# An antibody Fv against a Campylobacter HicA toxin

The binder covers a largely helical surface near the target's C-terminus, along with a neighbouring strand and loops, where charged side chains lie among hydrophobic ones. The target is a HicA family toxin from a type II toxin-antitoxin system of Campylobacter concisus.

Target sequence: MPYEDRVDKLVKKIRKSIKNVRFDDLKKILEAIGYDCIKRNTGSHHTFRKEGHLPLVIPKANPVNPAYVRIVLEVYDNHTSL

Starting Fv: VH: QVQLVQSGAEVKKPGSSVKVSCKASGGTFRVYTYSWVRQAPGQGLEWMGSIEPIYGITNYAQKFQGRVTITADESTSTAYMELSSLRSEDTAVYYCARLFAMLLDHWGQGTLVTVSS VL: DIQMTQSPSSVSASVGDRVTITCRASQGIDIILNWYQQKPGKAPKLLIYAFDFLLSGVPSRFSGSGSGTDFTLTISSLQPEDFATYYCQQFDDPITFGQGTKVEIK

Modelled complex:
């Protein structure tokens, strides 16, 4: 819960504009809701793991493709709605 | 534990409409995207469209634009797909599938819709 | 729309054979490509997520690879239970599937 509060402003900002989101912003959000970042696939993709959940694979890009931004927002909304 | 249970098979006449339901259980309904995918006999998978219940956003494949309507009822945790102006080539098994993080990770059992005169 | 073209459309192989199925995108994909298995009378089942990530419970004989426009699913040693149709799927707007590859065991 404290981690969710720390990124709430960031999430609200991203919802307004998903086109210029940095990888580090997405990483911060996922870590705040319990994911651990590991380089599992290649240098271009990072795997985020959380026990009991399917891993997420997010490319390290600047900006990140909006499709991945939508994924992270979906995961965040799932976490906070519980 | 996530389950998607679809309504039963239907036989329809050309020109009519069909509405297939997909009841979700074992999760929080509104935070997932629900997609509809059909498969004509002996054919491949064809994505029809999706709904994001939390935002009320729908997306439709161009082929079905104007004939398909996808809705969701949060109070019953049920997604619906309605296809109008049915033709014989719409005979297919219609699947609902839950989309989460780019994965169609859970699928309903499928609903056979037969369109015949 | 991104078109996904699978090849071959079908393959007949013996138990123990190596089978490779390819999926080609009409333009480059920087978004996840997934693989599904569908057995007769059943809904499709997710096998591989994000090009090459094998789902828990899926046998290690299955593997995925590829990038850009060219992607492969490999079954290193075909088993009788692998008789099925395999689909690639890309997640861009809109979602599209390959036409499917039917694997038949001789």
């Amino acid at each position: 819960m404290p981690y969710e509060d720390r990124v709430d402003k960031l999430v609200k900002k991203i919802r307004k504009s998903i086109k210029n989101v940095r990888f580090d912003d997405l990483k911060k959000i996922l870590e705040a809701i319990g994911y651990d970042c590991i380089k599992r696939n290649t240098g271009s993709h990072h795997t985020f793991r959380k026990e009991g959940h399917l891993p997420l694979v997010i490319p390290k890009a600047n900006p990140v493709n909006p499709a991945y931004v939508r994924i992270v927002l979906e995961v965040y909304d799932n976490h906070t709605s519980l | 534990q996530v389950q998607l249970v679809q309504s039963g098979a239907e036989v329809k006449k050309p020109g009519s409409s069909v509405k297939v339901s997909c009841k979700a259980s074992g999760g929080t309904f509104r935070v997932y995207t629900y997609s509809w995918v059909r498969q004509a006999p002996g054919q491949g998978l064809e994505w029809m469209g999706s709904i994001e219940p939390i935002y009320g956003i729908t997306n439709y494949a161009q082929k079905f634009q104007g004939r398909v309507t996808i809705t969701a009822d949060e109070s019953t945790s049920t997604a619906y797909m309605e296809l109008s102006s049915l033709r014989s080539e719409d005979t297919a098994v219609y699947y609902c599938a839950r989309l989460f993080a780019m994965l169609l990770d859970h699928w309903g059992q499928g609903t056979l819709v037969t369109v015949s005169s | 729309d991104i078109q996904m073209t699978q090849s071959p459309s079908s393959v007949s192989a013996s138990v123990g054979d190596r089978v490779t199925i390819t999926c080609r995108a009409s333009q480059g994909i920087d978004i996840i490509l997934n693989w599904y298995q569908q057995k007769p009378g059943k809904a499709p089942k997710l096998l591989i997520y994000a090009f090459d990530f094998l789902l828990s419970g899926v046998p290690s004989r299955f593997s995925g690879s590829g990038s850009g426009t060219d992607f492969t699913l490999t079954i290193s040693s075909l088993q009788p239970e692998d008789f099925a149709t395999y689909y690639c799927q890309q997640f861009d707007d809109p979602i599209t599937f390959g036409q499917g590859t039917k694997v038949e065991i001789k």

Residues are numbered sequentially along each chain, not by an antibody scheme. All structures and effects on binding are evaluated by computation, and none is measured.

At the start, the heavy-chain loops meet the target helix from Ala67 to Asn78 and also reach Arg15. The light-chain loops lie against target Arg40, Val57, Asn65 and Tyr68. Each round makes its substitutions in the parent, the best design up to that point.

## The heavy-chain loops along the helix

Round 1 makes heavy-chain E52K in CDR-H2, and in terms of predicted binding it improves on the parent. Glu52 has no stable partner on the target, whereas Lys52 forms a salt bridge with target Asp77. A positive charge probably suits this acidic stretch of helix better than another carboxylate. Heavy-chain Met102 stops packing against target Ala67 and Tyr68, but the design still comes out ahead, and E52K is carried forward.

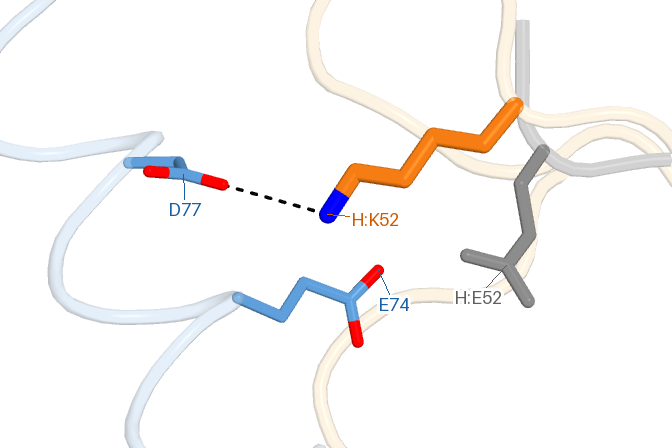
Heavy-chain E52K, with the old side chain in gray, the new one in orange, and target Glu74 and Asp77 in blue. These views use one predicted model apiece and draw its polar contacts as dashes; the text counts only contacts that most of the models share.

Following heavy-chain T33F and Y55F in round 2, modelled binding is essentially unaltered. In CDR-H1, Thr33 grazes target Glu74, while Phe33 finds no lasting contact. In CDR-H2, removing the Tyr55 hydroxyl replaces hydrogen bonds to target Arg15 and Asp77 with a faint touch on Arg15. Heavy-chain Leu103 gains packing against target Leu54, which may offset the losses. Neither substitution is kept.

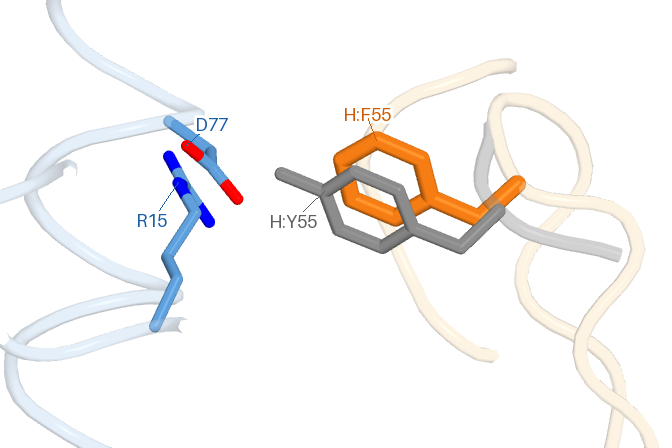
Heavy-chain Y55F beside target Arg15 and Asp77.

Round 3, heavy-chain F100Y in CDR-H3, is flagged as making little difference to predicted affinity. Either ring rests against target Glu74, Val75 and Asn78, and the added hydroxyl finds no hydrogen-bond partner on the target. New packing between heavy-chain Val31 and target Asp77 brings no evident benefit, and the parent stays.

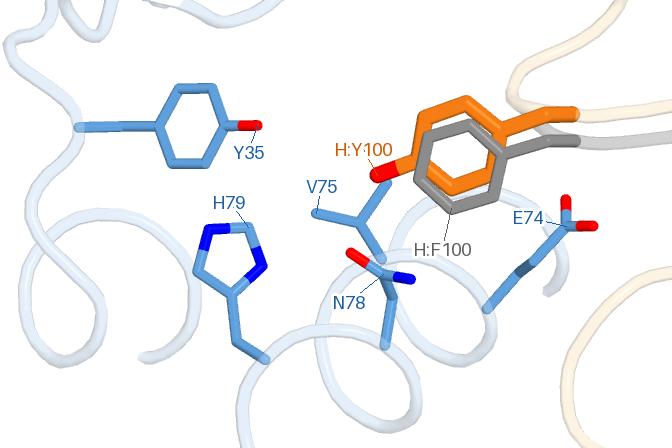
Heavy-chain F100Y among target Tyr35, Glu74, Val75, Asn78 and His79.

The computed binding verdict on round 4, heavy-chain M102L in CDR-H3, is steady. Methionine and leucine each lean on target Ile71, so this hydrophobic contact seems to accept either a flexible or a branched side chain of similar size. Met102 remains.

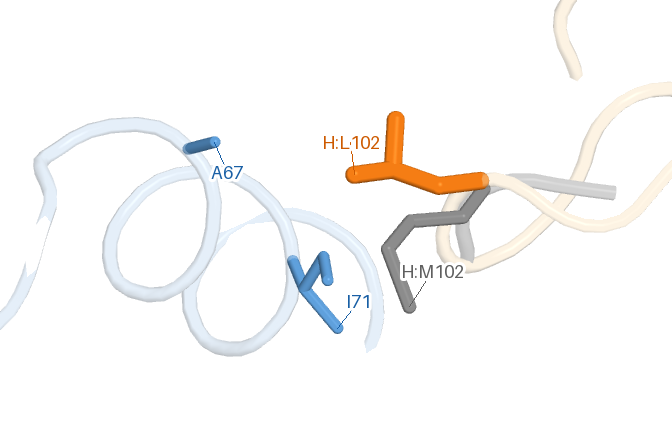
Heavy-chain M102L next to target Ala67 and Ile71.

With heavy-chain L99S in round 5, the modelled interaction is undisturbed. This CDR-H3 position only brushes target Glu74, whether it holds leucine or the smaller, polar serine, so there is apparently little contact to lose. The substitution is dropped.

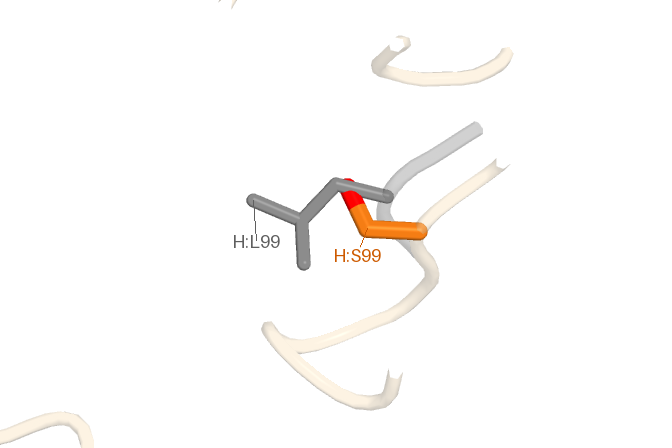
Heavy-chain L99S, with no target residue near enough to be drawn.

## The light-chain side, from target Pro55 to Arg70

Round 6 makes light-chain I32L in CDR-L1, a large improvement over the parent in predicted binding. Both isomers pack against target Tyr68, and the contacts that change belong to the heavy chain. There, Val31 gains packing on target Asp77, Thr33 gains a backbone hydrogen bond to target Glu74, and Tyr32 trades its hydrogen bond to target Asn78 for packing. Heavy-chain Tyr55 loses its hydrogen bond to target Asp77, and heavy-chain Phe100 its packing on target Glu74.

Moving the side chain's branch point may let the whole Fv settle differently, though the contacts alone do not explain so large a gain. I32L joins the parent.

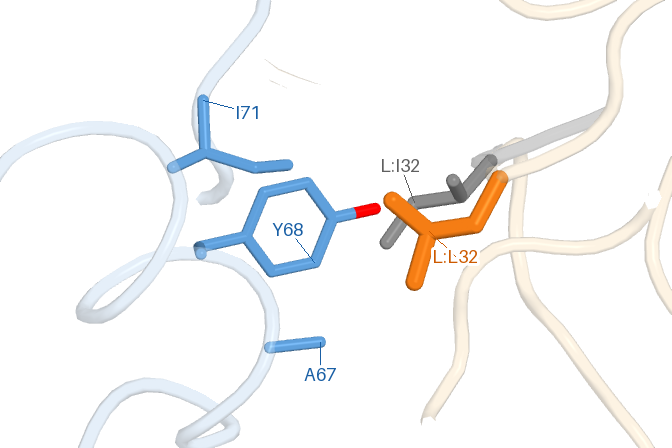
Light-chain I32L with target Ala67, Tyr68 and Ile71.

Following light-chain D93E in round 7, predicted binding is reduced. Asp93 in CDR-L3 scarcely reaches target Arg70, while the longer glutamate forms a salt bridge with it, and light-chain Leu32 adds packing against target Ala67. These contacts look favorable and do not account for the loss: a new salt bridge is no guarantee of a better design. Asp93 stays.

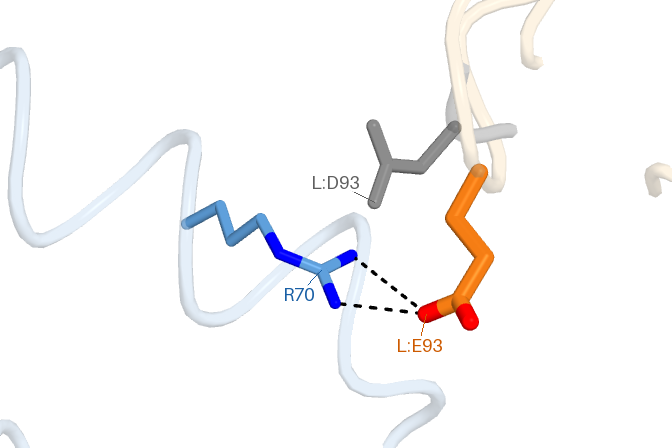
Light-chain D93E and target Arg70.

Round 8, light-chain Y49W in the framework, is flagged for a predicted loss of affinity. Tyr49 hydrogen-bonds to the backbone of target Pro55, whereas Trp49 lies against Pro55 and Leu56 without that bond. Elsewhere, heavy-chain Tyr32 regains its hydrogen bond to target Asn78 and light-chain Leu32 meets target Ala67. The larger ring seems a poor exchange for a well-placed hydroxyl, and the parent keeps Tyr49.

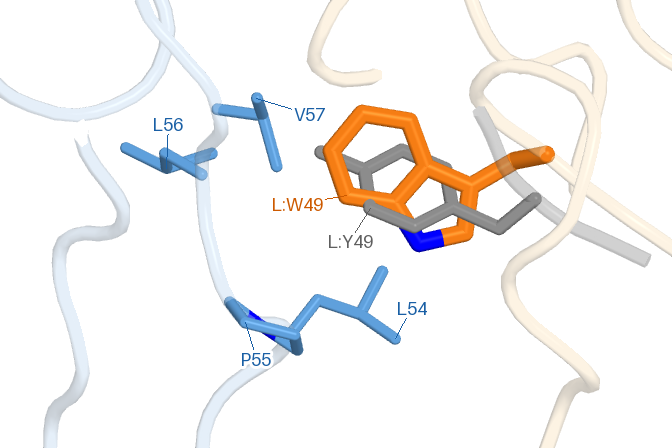
Light-chain Y49W along target Leu54, Pro55, Leu56 and Val57.

## The flanks of the site, at target Tyr68 and Arg15

Round 9 pairs heavy-chain L99M with light-chain D30F, and the computed verdict is that binding worsens. In CDR-L1, Asp30 hydrogen-bonds to target His45 and Tyr68, while Phe30 merely skims Tyr68. Leu99 packs against target Glu74 in this parent, and Met99 hardly meets it.

Heavy-chain Ala101 takes over from Thr33 in making a backbone hydrogen bond to target Glu74, and heavy-chain Tyr32 and Tyr55 lose their packing on target Asn78 and Arg15, respectively. Losing the Asp30 hydrogen bonds is a plausible cause, but this round cannot separate the substitutions. Both are dropped.

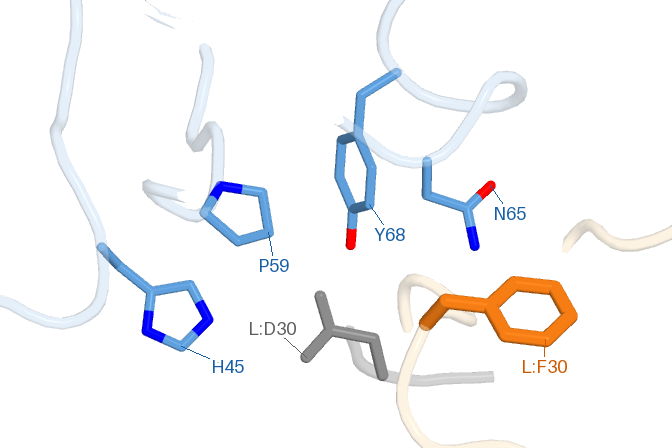
Light-chain D30F near target His45, Pro59, Asn65 and Tyr68.

Heavy-chain Y55F, made alone in round 10, leaves the predicted interaction undisturbed. The hydrogen bond to target Arg15 goes, but the ring still lies against the arginine. This suggests that the hydroxyl contributes little, in keeping with round 2. The parent retains Tyr55.

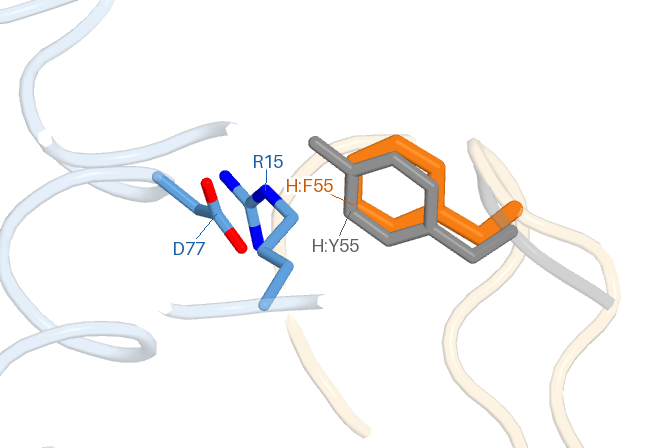
Heavy-chain Y55F shown with target Arg15 and Asp77.

Round 11 combines heavy-chain T33V with light-chain D30R, a large step backward in predicted binding. In the parent, Thr33 hydrogen-bonds to target Glu74 through backbone and side chain, and Asp30 engages target His45 and Tyr68. The variant cannot be placed reliably on the target, so its contacts are unknown. Valine lacks the threonine hydroxyl and arginine reverses the aspartate's charge, so either could be responsible. Neither is kept.

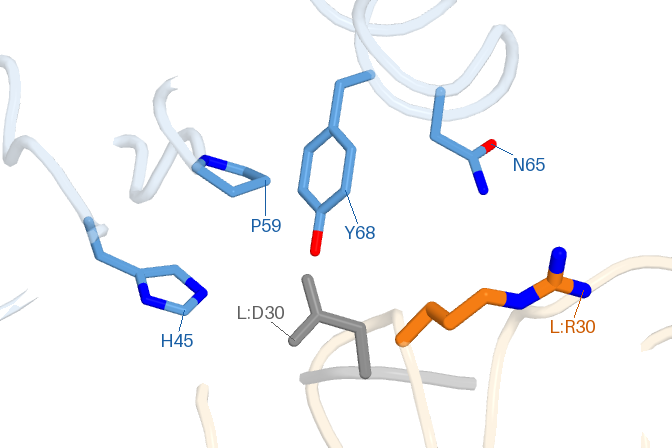
Light-chain D30R with target His45, Pro59, Asn65 and Tyr68.

Following light-chain D30W alone in round 12, modelled binding is sharply reduced. The hydrogen bonds to target His45 and Tyr68 give way to a glancing contact with Asn65. Light-chain Phe51 comes to rest on target His45, while heavy-chain Tyr32 loses its packing on target Asn78. A bulky indole apparently cannot stand in for the small carboxylate, and Asp30 stays.

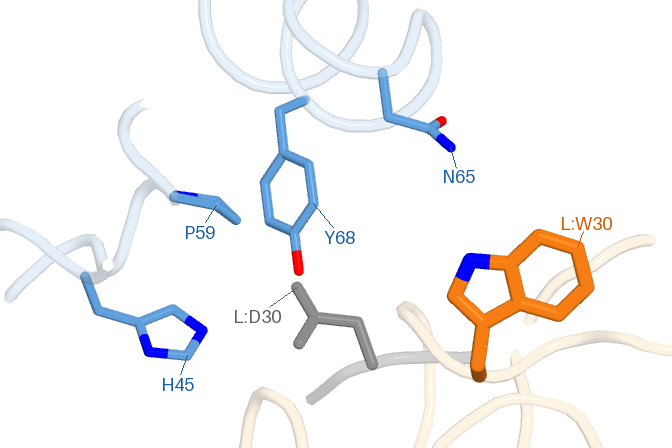
Light-chain D30W beside target His45, Pro59, Asn65 and Tyr68.

Round 13, heavy-chain V31N with light-chain D30N, is flagged for a large predicted loss of affinity. In CDR-H1, Val31 packs against target Asp77 and Ser81. Asn31 gives up the Ser81 contact, adds a hydrogen bond to the Asp77 backbone and retains its own backbone hydrogen bond to target Asn78. Heavy-chain Phe100 also regains packing on target Glu74.

Light-chain Asn30, although close to aspartate in shape, loses the hydrogen bonds to target His45 and Tyr68 and only grazes Asn65 and Tyr68. This hints that the charge matters as well as the size, but the pair alone cannot establish it. The parent is unchanged.

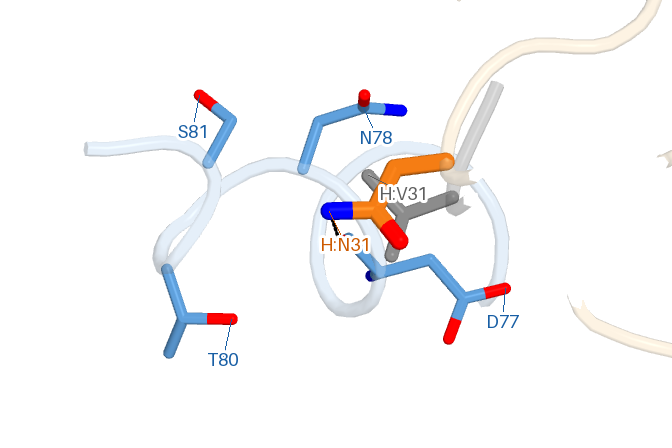
Heavy-chain V31N near target Asp77, Asn78, Thr80 and Ser81.

For heavy-chain Y55D in round 14, the verdict is worsened binding in the prediction. Tyr55 packs against target Arg15 and hydrogen-bonds to it, whereas Asp55 holds no stable target contact despite its complementary charge. Elsewhere, heavy-chain Tyr32 switches from packing to hydrogen bonding with target Asn78, heavy-chain Ala101 gains a backbone hydrogen bond to target Glu74, and light-chain Tyr49 meets target Leu54. Since phenylalanine is tolerated at heavy-chain position 55, the ring is probably what counts. Y55D is dropped.

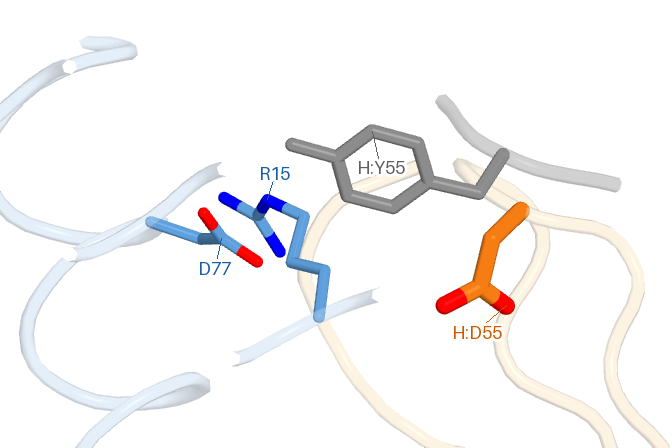
Heavy-chain Y55D with target Arg15 and Asp77.

## CDR-H1 and CDR-H3 at the target's C-terminus

With heavy-chain V31N alone in round 15, the predicted interaction is reinforced. Asn31 keeps the backbone hydrogen bond to target Asn78 but loses the valine's packing on Asp77 and Ser81, so the local contacts do not explain the gain. It may arise across the interface, where light-chain Leu32 packs against target Ala67 and light-chain Phe91 gains a backbone hydrogen bond to target Arg70. V31N is carried forward, and its result points to light-chain D30N as the damaging substitution in round 13.

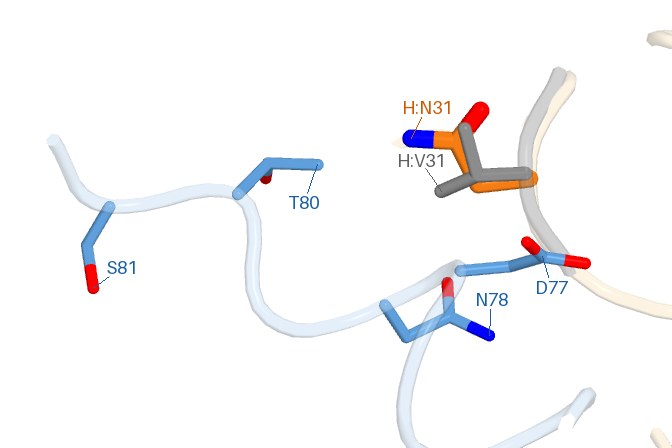
Heavy-chain V31N alongside target Asp77, Asn78, Thr80 and Ser81.

Round 16 makes heavy-chain Y32W and F100Y, together an improvement over the parent in computed binding. Tyr32 rests on target Asn78, and the broader Trp32 extends that contact to Ser81 and Leu82. The ring at position 100 shifts from target Val75 to Leu54 and Leu82. Heavy-chain Asn31 adds a hydrogen bond to the backbone of target Asp77, and heavy-chain Leu99 packs against target Glu74.

Fuller coverage of the target's C-terminus is a likely reason. F100Y alone is neutral in round 3, but that is on a different parent and Y32W is never tried alone, so the credit belongs to the pair. Both are kept.

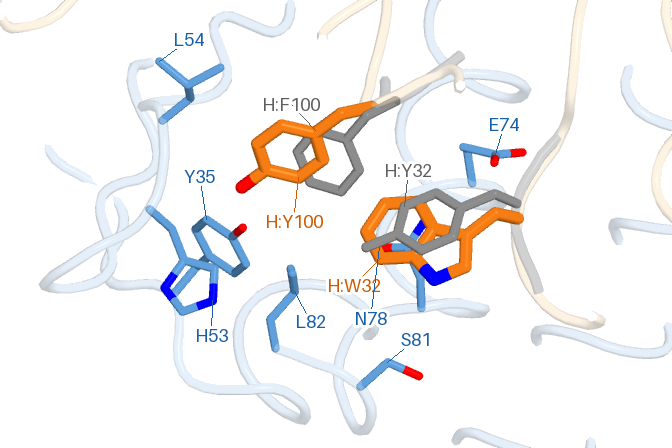
Heavy-chain Y32W and F100Y with target residues including Leu54, Asn78, Ser81 and Leu82.

Following heavy-chain T28I and A101G in round 17, expected binding is reduced. Thr28 in CDR-H1 hydrogen-bonds to target Ser81, while Ile28 has no consistent partner. Ala101 in CDR-H3 lightly touches target Leu56, Ile71, Glu74 and Val75, and Gly101 is similarly loose, exchanging Leu56 for Asn78. Glycine may leave a small gap or make the loop more flexible, though either substitution could contribute. Neither is kept.

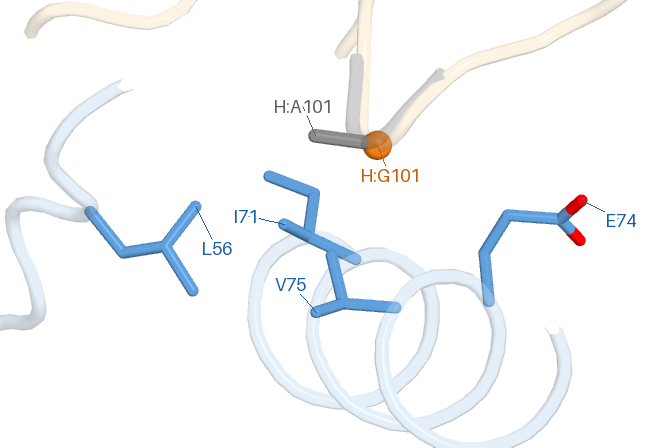
Heavy-chain A101G among target Leu56, Ile71, Glu74 and Val75.

Round 18, heavy-chain T28I alone, is flagged as neutral for predicted affinity. Here Ile28 replaces the hydrogen bond to target Ser81 with packing against the same residue, apparently an even trade. This implicates A101G, alone or in combination, in the loss in round 17. The parent keeps Thr28.

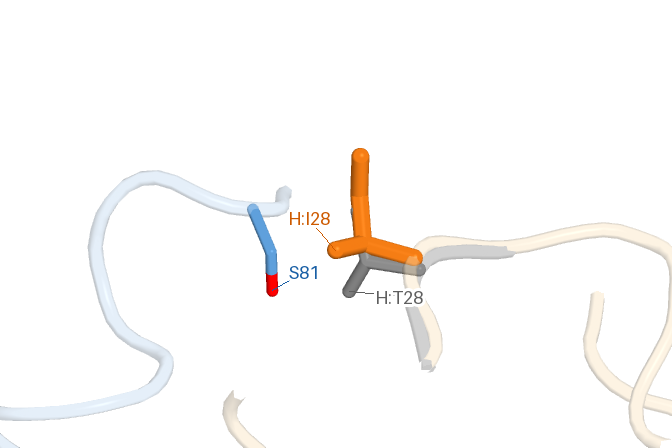
Heavy-chain T28I next to target Ser81.

## The whole interface

The best design is the one from round 16. It carries heavy-chain V31N, Y32W, E52K and F100Y with light-chain I32L. Its predicted binding is far better than that of the starting Fv, and its interface is modelled with confidence.

Final Fv: VH: QVQLVQSGAEVKKPGSSVKVSCKASGGTFRNWTYSWVRQAPGQGLEWMGSIKPIYGITNYAQKFQGRVTITADESTSTAYMELSSLRSEDTAVYYCARLYAMLLDHWGQGTLVTVSS VL: DIQMTQSPSSVSASVGDRVTITCRASQGIDILLNWYQQKPGKAPKLLIYAFDFLLSGVPSRFSGSGSGTDFTLTISSLQPEDFATYYCQQFDDPITFGQGTKVEIK

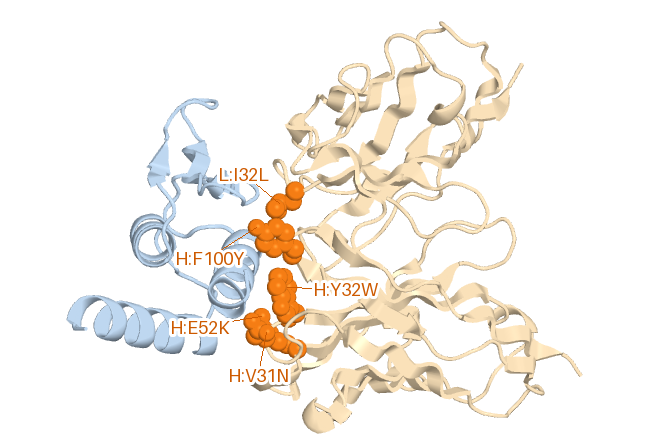
The final complex, with the target in pale blue, the binder in pale orange and the side chains that differ from the start as orange spheres.

On the light-chain side, the predictions favor aspartate at position 30, hydrogen-bonded to target His45 and Tyr68. Every design that replaces it fares worse, whether with an aromatic ring, a positive charge or a neutral amide. They also favor leucine over isoleucine at position 32, against target Ala67 and Tyr68, and tyrosine over tryptophan at position 49, where it bonds to the backbone of target Pro55.

On the heavy-chain side, they favor lysine at position 52, which pairs with target Glu74 and Asp77 in the final design, and an aromatic ring at position 55 against target Arg15. The target's C-terminal end is best served by asparagine at heavy-chain position 31 and by the Trp32 and Tyr100 pair around target Leu82. Heavy-chain positions 28, 99 and 102 tolerate the single substitutions tried, without gaining from them.

The predictions argue against acidic residues at heavy-chain positions 52 and 55, against lengthening light-chain Asp93 to glutamate and, less certainly, against glycine at heavy-chain position 101. Matching charges appears to help at the target's acidic helix, but the acidic substitutions tried opposite target Arg15 and Arg70 both lower predicted binding.